# Shaping a nanobody against a helix-turn-helix protein

The target is a helix-turn-helix (HTH) domain-containing protein from Eubacteriales, and the sequence used here may be just one domain of it. The site consists mainly of its N-terminal loop and the helix that follows.

Target: MSIHGVNARQLQIISILKEAKCTNTAELQEELGVSRRTLRTDIAYLKRVYPDKLITHRGRYTGGLEWVE

Starting nanobody: ELQLVESGGGLVQAGGSLTVSCAASGRISSITVLGWSRQAPGKERELVAGIFGEVVTFYADSVKGRFTISRDNAKNTLYLQMNSLKPEDTAMYYCAALSSLDGKVGRPSEYEYWGQGTQVTVSG

Predicted complex (target, then binder):
Amino acid sequence: MSIHGVNARQLQIISILKEAKCTNTAELQEELGVSRRTLRTDIAYLKRVYPDKLITHRGRYTGGLEWVE
Amino acid sequence: ELQLVESGGGLVQAGGSLTVSCAASGRISSITVLGWSRQAPGKERELVAGIFGEVVTFYADSVKGRFTISRDNAKNTLYLQMNSLKPEDTAMYYCAALSSLDGKVGRPSEYEYWGQGTQVTVSG
Repeated sequence: MSIHGVNARQLQIISILKEAKCTNTAELQEELGVSRRTLRTDIAYLKRVYPDKLITHRGRYTGGLEWVE
Repeated sequence: ELQLVESGGGLVQAGGSLTVSCAASGRISSITVLGWSRQAPGKERELVAGIFGEVVTFYADSVKGRFTISRDNAKNTLYLQMNSLKPEDTAMYYCAALSSLDGKVGRPSEYEYWGQGTQVTVSG
């Protein structure tokens, strides 16, 4: 994939999702040890620069994130 | 302290292929990004490829589709397979590591550890 000015934390999000280790933002937050706001900012950026790869699934309490190869 | 040693550089004809290697000694953390940078005479360093873990790879547009980064964790070694080489790929190739979570992975100045480099020369 193209570099797009990502940082190492954002690559870690991608890695976790590609390996299906976590499927929701609460699990991601716990795994990464970052604030909810930091995680939201990272996800928003990744969705902007990789719009066809980072997919949000429907669901209020069990909604998830998926990295599409 | 992490030490990086490149090898495998050499002279190759345009259109040819070459693999360069980087042997790492010391601790690589779970958050470390490993990368290949290059510097041609009179030019700034350019990050050409990087890898995080075993499944996340990224490339500069100038090498995308021609270069492949990989690693072998058992050997603690990073590789760059370079195909369809052009004279413009002539440079000193450096292995580098970034362990800061906030460091931008495409920015050479953010990388903390560097090897001595291996020269790749593409003629023709």

Every structure here is predicted, and every verdict on binding is computed from those structures rather than measured. Numbering runs sequentially along each chain, without an antibody scheme. Each round compares one mutation with the reference, the best design so far.

## CDR3 and CDR2 along the loop and helix

Round 1. In the binder's CDR3, Leu101 rests against target Arg9 and forms backbone hydrogen bonds with Ala8 and Arg9. What does L101W do?

Prediction: It comes out about level, and the reference stays. Tryptophan touches target Ala8, Arg9 and Gln12, but the backbone bonds disappear, so gains and losses may cancel.

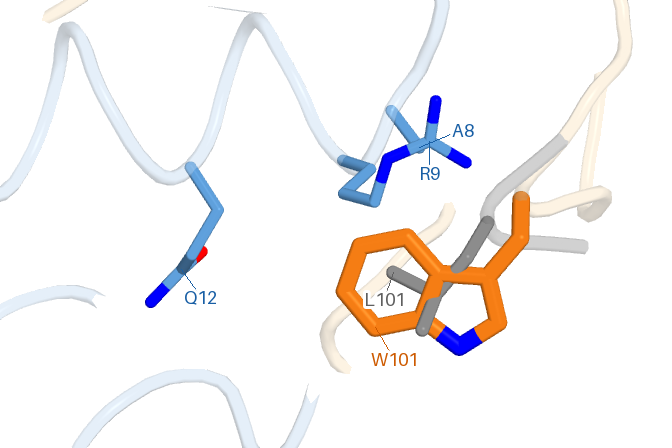
L101W beside target Ala8, Arg9 and Gln12, with the old side chain gray, the new one orange and target residues blue. Here and below, any dashes link polar atoms that lie close in one sampled model; only those that persist from model to model count as bonds in the text.

Round 2. Phe58 in CDR2 lies against target Met1, Ile3 and Leu11. How does F58S fare?

Prediction: Serine comes out far behind, with no reliable placement of the binder. A small polar side chain probably cannot cover this hydrophobic patch.

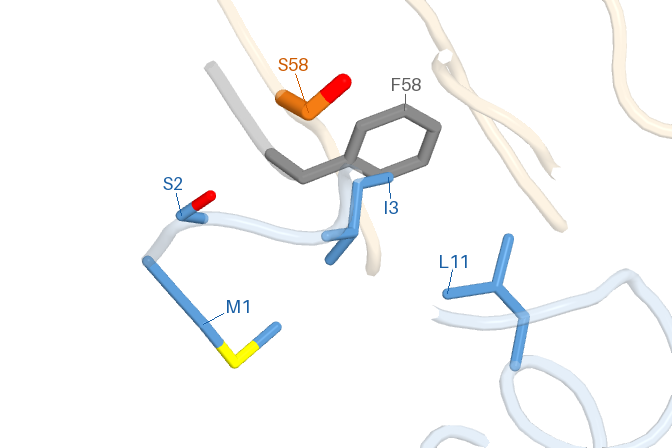
F58S with target Met1, Ser2, Ile3 and Leu11.

Round 3. Phe52, also in CDR2, covers Leu11, Gln12 and Ser15 on the target helix. What follows from F52Q?

Prediction: Neither design comes out ahead, so Phe52 stays. Glutamine still touches target Leu11 and Gln12 and hydrogen-bonds to the backbone of Ala8 and Gln12, which may make up for the ring.

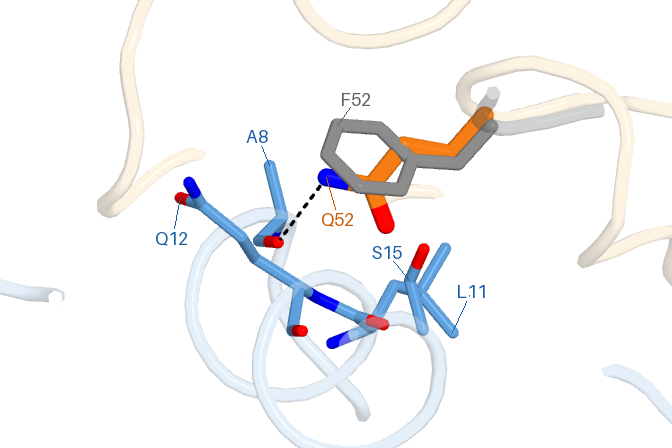
F52Q with target Ala8, Leu11, Gln12 and Ser15.

Round 4. Gly106 in CDR3 only grazes target Ile3. What happens when G106V gives it a side chain?

Prediction: The variant falls far behind and yields no dependable complex. The loop may need glycine's small size or its unusual backbone freedom.

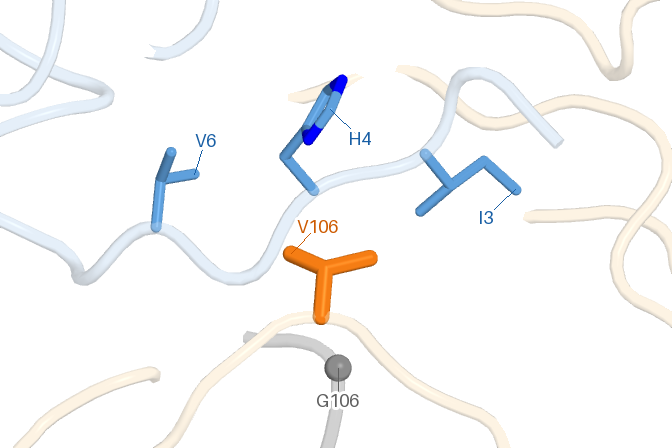
G106V near target Ile3, His4 and Val6.

Round 5. Val55 in CDR2 leans on target Lys18 and Glu19, and its backbone hydrogen-bonds to Lys18. Where does V55D land?

Prediction: It comes out ahead and becomes the reference. Aspartate keeps the backbone bond and adds a salt bridge to target Lys18. This charged end of the helix plausibly suits it better than it suits an oily valine.

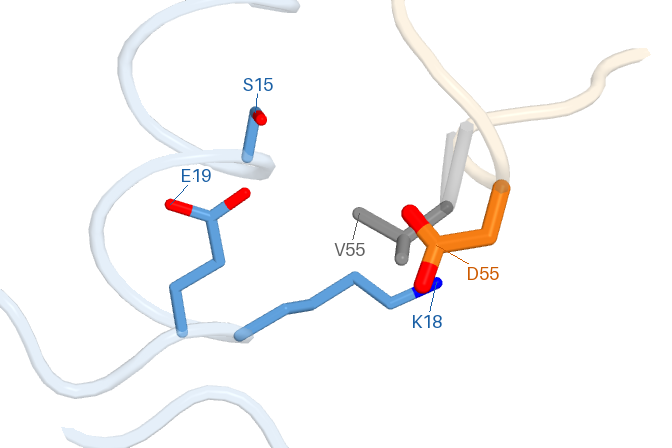
V55D with target Ser15, Lys18 and Glu19.

Round 6. Val105 in CDR3 pairs backbone to backbone with target Val6 and nestles among Val6, Asn7, Ala8 and Leu11. What comes of V105N?

Prediction: Asparagine ends up far behind, leaving the binder's position uncertain. Although similar in size, it is polar and differently shaped, and probably fits this largely nonpolar niche poorly.

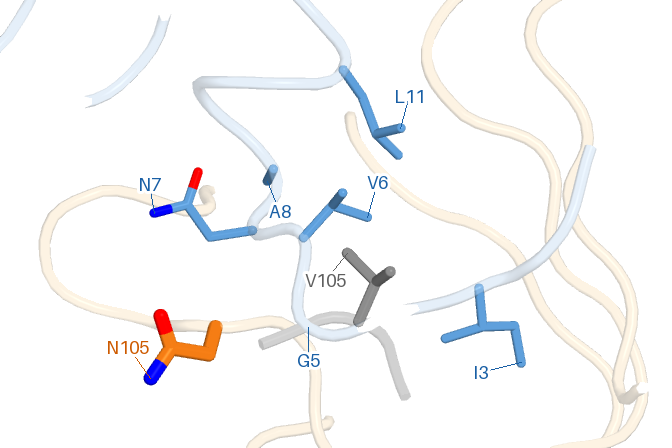
V105N laid onto the earlier design's pose, with target Val6, Asn7, Ala8 and Leu11.

Round 7. Binder Asp55 meets target Lys18 through both a salt bridge and a backbone hydrogen bond. What if D55G removes the side chain?

Prediction: The two finish roughly even, and Asp55 is kept. Glycine retains only the backbone bond. The gain in round 5 may therefore owe more to removing valine than to forming the salt bridge.

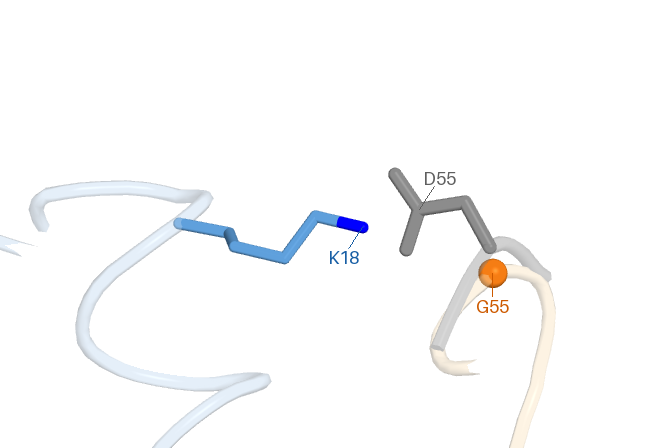
D55G with target Lys18.

## CDR1 at the rim

Round 8. The binder's Thr32 has no consistent contact with the target. What does T32K bring?

Prediction: Lysine comes out ahead, making T32K+V55D the reference. It only brushes target Ala8. Elsewhere, binder Phe52 reaches Ala8 and binder Val33 loses its contacts. Binder Asp55 trades its salt bridge for a hydrogen bond to target Ser15 and sits near the like-charged Glu19. These mixed changes do not clearly explain the gain.

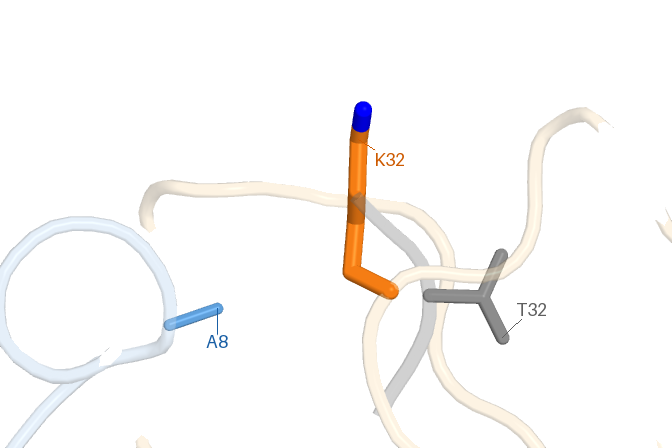
T32K near target Ala8.

## The central contacts of CDR3 and CDR2

Round 9. Binder Val105 still sits among target Val6, Asn7, Ala8 and Leu11. How does V105L, which keeps the position hydrophobic, compare?

Prediction: It comes out far behind, without a trustworthy docked structure. Taken with asparagine, leucine suggests that the niche selects for valine's compact, branched shape.

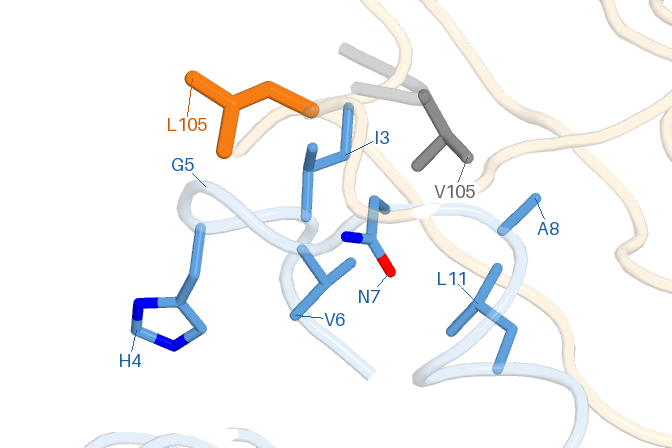
V105L laid onto the earlier design's pose, with target Val6, Asn7, Ala8 and Leu11.

Round 10. With binder Val105 in the same niche and Lys32 now present, what does V105N do?

Prediction: Once more it trails far behind, and no convincing complex emerges. The CDR1 mutation does not appear to relax the preference for valine.

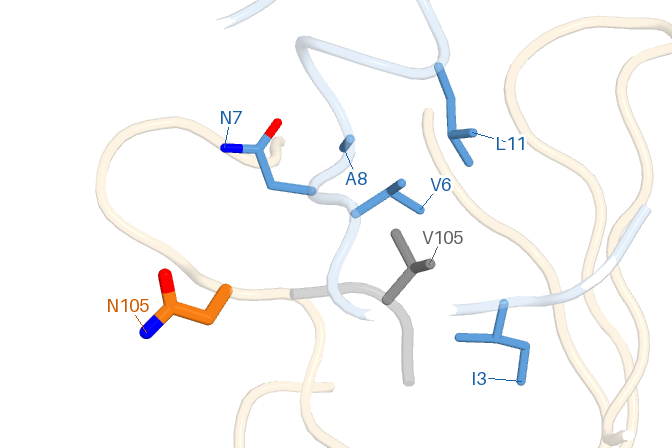
V105N overlaid on the earlier design's pose, with target Ile3, Val6, Asn7, Ala8 and Leu11.

Round 11. Ser100 in CDR3 makes only glancing contact with target Ala8. What is the effect of S100K?

Prediction: The mutation puts the design far behind. Lysine finds no steady partner and the binder shifts, bringing CDR2 to target Tyr50 and Lys53 while binder Phe52 loses Ala8 and Gln12. A long, charged side chain may not fit the original arrangement.

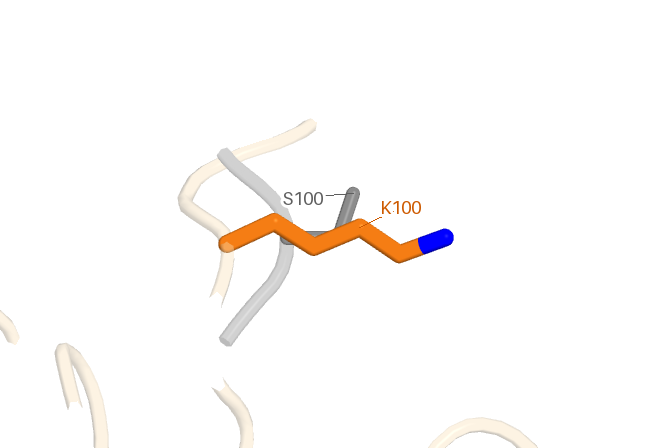
S100K, with the old binder laid onto the new pose.

Round 12. Val56 in CDR2 lies on target Leu11, Ile14 and Ser15. How does V56Y turn out?

Prediction: Tyrosine comes out far behind. It keeps those contacts and reaches target Lys18, but binder Asp55 loses its hydrogen bonds to Ser15 and Lys18. The ring probably displaces its neighbor, so the extra contact comes at a price.

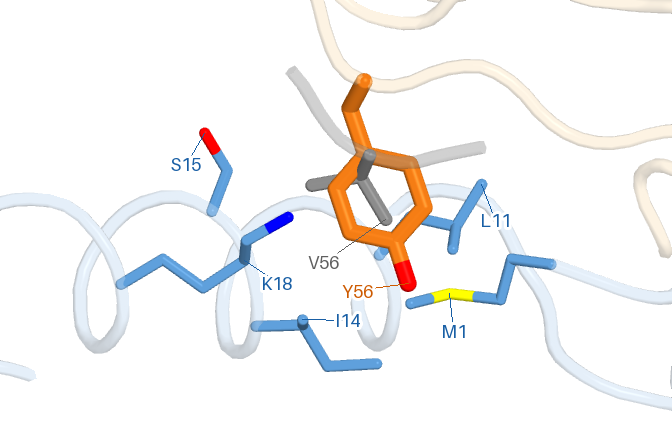
V56Y with target Leu11, Ile14, Ser15 and Lys18.

Round 13. Binder Gly106 sits just within reach of target Ile3. What about a charged residue there, G106E?

Prediction: This variant lands far behind and cannot be placed with confidence. Since nonpolar valine and charged glutamate fare alike, space or backbone geometry is the likelier constraint.

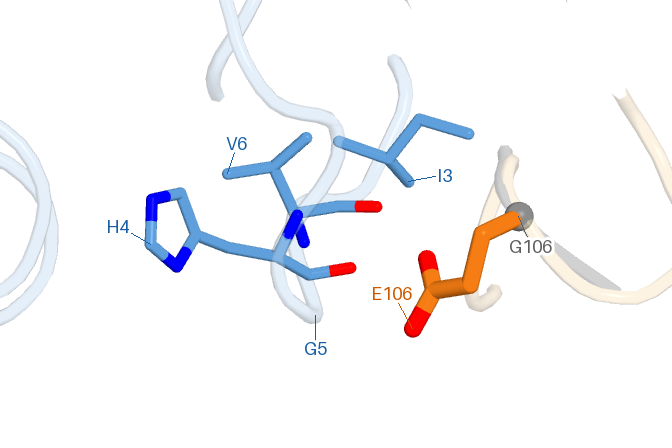
G106E laid onto the earlier design's pose, with target Ile3, His4, Gly5 and Val6.

Round 14. Asp102 in CDR3 forms a salt bridge with target Arg9. Where does D102G leave the design?

Prediction: Far behind the reference, with no well-defined complex. The charge pair may anchor CDR3, though glycine could also make the loop too flexible.

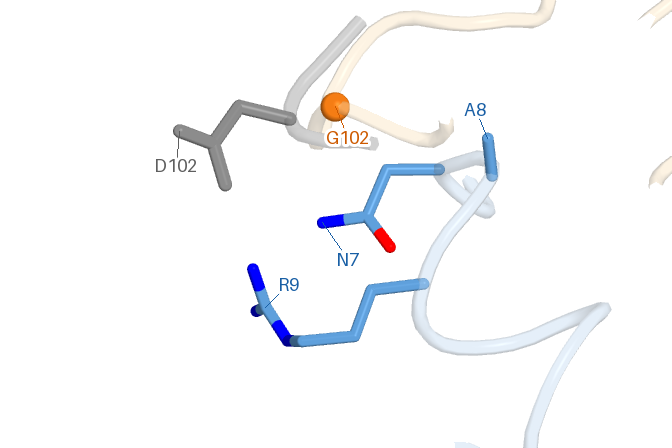
D102G laid onto the earlier design's pose, with target Asn7, Ala8 and Arg9.

## CDR2 between the N-terminus and the helix

Round 15. Binder Thr57 shares a backbone hydrogen bond with target Met1. What results from T57S?

Prediction: It runs about level, and Thr57 stays. Serine makes the same bond, as might be expected of an interaction that uses only main-chain atoms.

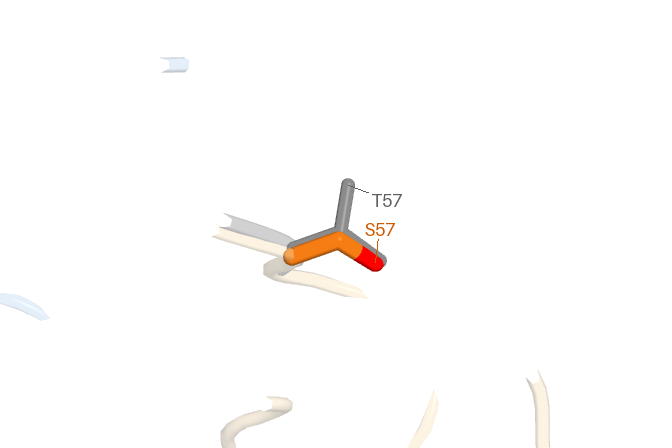
T57S, with no target residue close enough to draw.

Round 16. Binder Phe52 now touches target Ala8 as well as Leu11, Gln12 and Ser15. How does F52Q fare on top of T32K+V55D?

Prediction: This time it comes out far behind. Glutamine touches target Leu11 and Gln12 and bonds to the Ala8 backbone, but lacks the bond to Gln12 seen in round 3. Binder Asp55 also loses its bond to Ser15. Whether glutamine can replace the ring seems to depend on the surrounding residues.

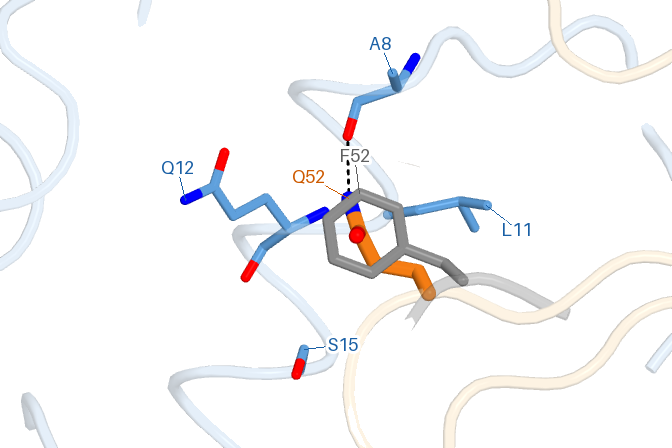
F52Q beside target Ala8, Leu11, Gln12 and Ser15.

Round 17. Binder Phe58 still covers target Met1, Ile3 and Leu11. What does F58V do?

Prediction: Valine comes out ahead and joins the reference. It keeps those contacts and adds target Ser2. Binder Asp55 regains its salt bridge and binder Lys104 bonds to the backbone of target Gly5, while the bonds from binder Thr57 to Met1 and Asp55 to Ser15 are lost. Unlike serine, valine stays hydrophobic, and its smaller bulk than phenylalanine may let the chains settle together differently.

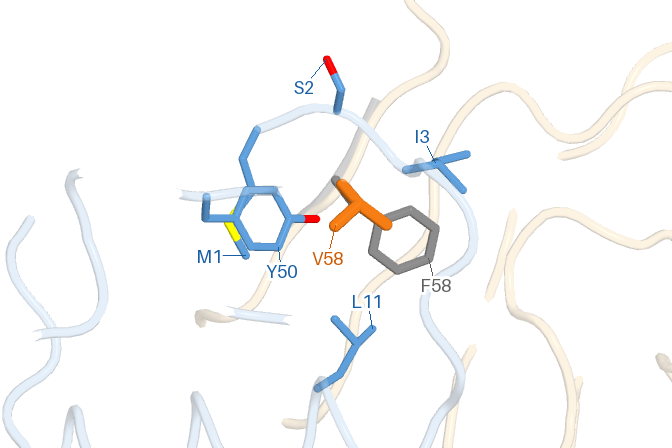
F58V with target Met1, Ser2, Ile3, Leu11 and Tyr50.

## The outer side of CDR3

Round 18. The binder's Glu110 has no regular partner on the target. What happens with E110S?

Prediction: The result is essentially a tie, and Glu110 stays. Serine finds no partner either, suggesting that this charge matters little to the interface.

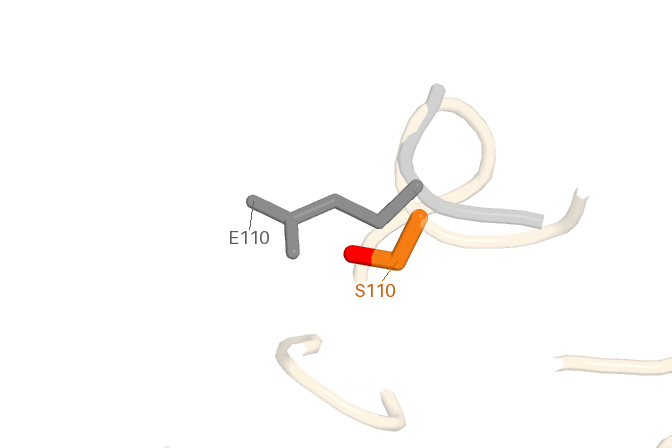
E110S, with no target residue near enough to show.

## What the target wants from a binder

The best design overall is T32K+V55D+F58V, which comes out far ahead of the start in the prediction and has a confidently modelled interface.

Final nanobody: ELQLVESGGGLVQAGGSLTVSCAASGRISSIKVLGWSRQAPGKERELVAGIFGEDVTVYADSVKGRFTISRDNAKNTLYLQMNSLKPEDTAMYYCAALSSLDGKVGRPSEYEYWGQGTQVTVSG

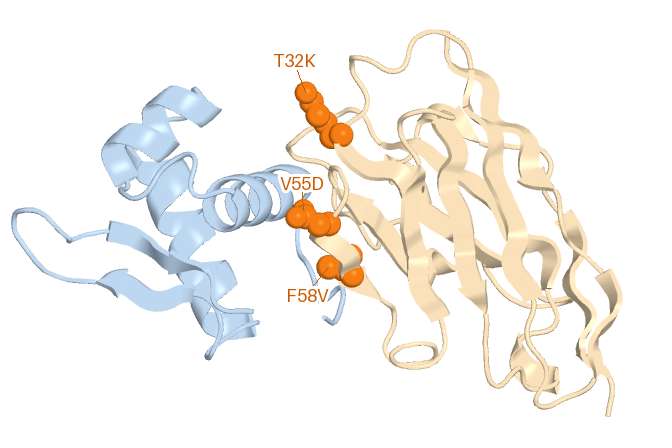
The final complex, with the target pale blue, the binder pale orange and the side chains of T32K+V55D+F58V as orange spheres.

The predictions favor a CDR3 that pairs its backbone with target Val6, Ala8 and Arg9. Within it, they favor valine at 105, aspartate at 102 facing target Arg9, glycine at 106 and serine rather than lysine at 100. Even the conservative swap of Val105 for leucine is costly.

In CDR2, they favor hydrophobic side chains around target Leu11: compact valines at 56 and 58, and phenylalanine at 52, where glutamine keeps pace only in the starting design. Tyrosine at 56 and serine at 58 are best avoided. Position 55, facing target Lys18, does better with aspartate than with valine, and glycine serves about as well as aspartate.

At the edges of the binder's interface, lysine is preferred at 32 for reasons that remain unclear, while 57 and 110 accept serine. Sparse contact alone does not make a position free, however: in these predictions, added bulk at 100 or 106 sets the design far back, although both residues scarcely touch the target.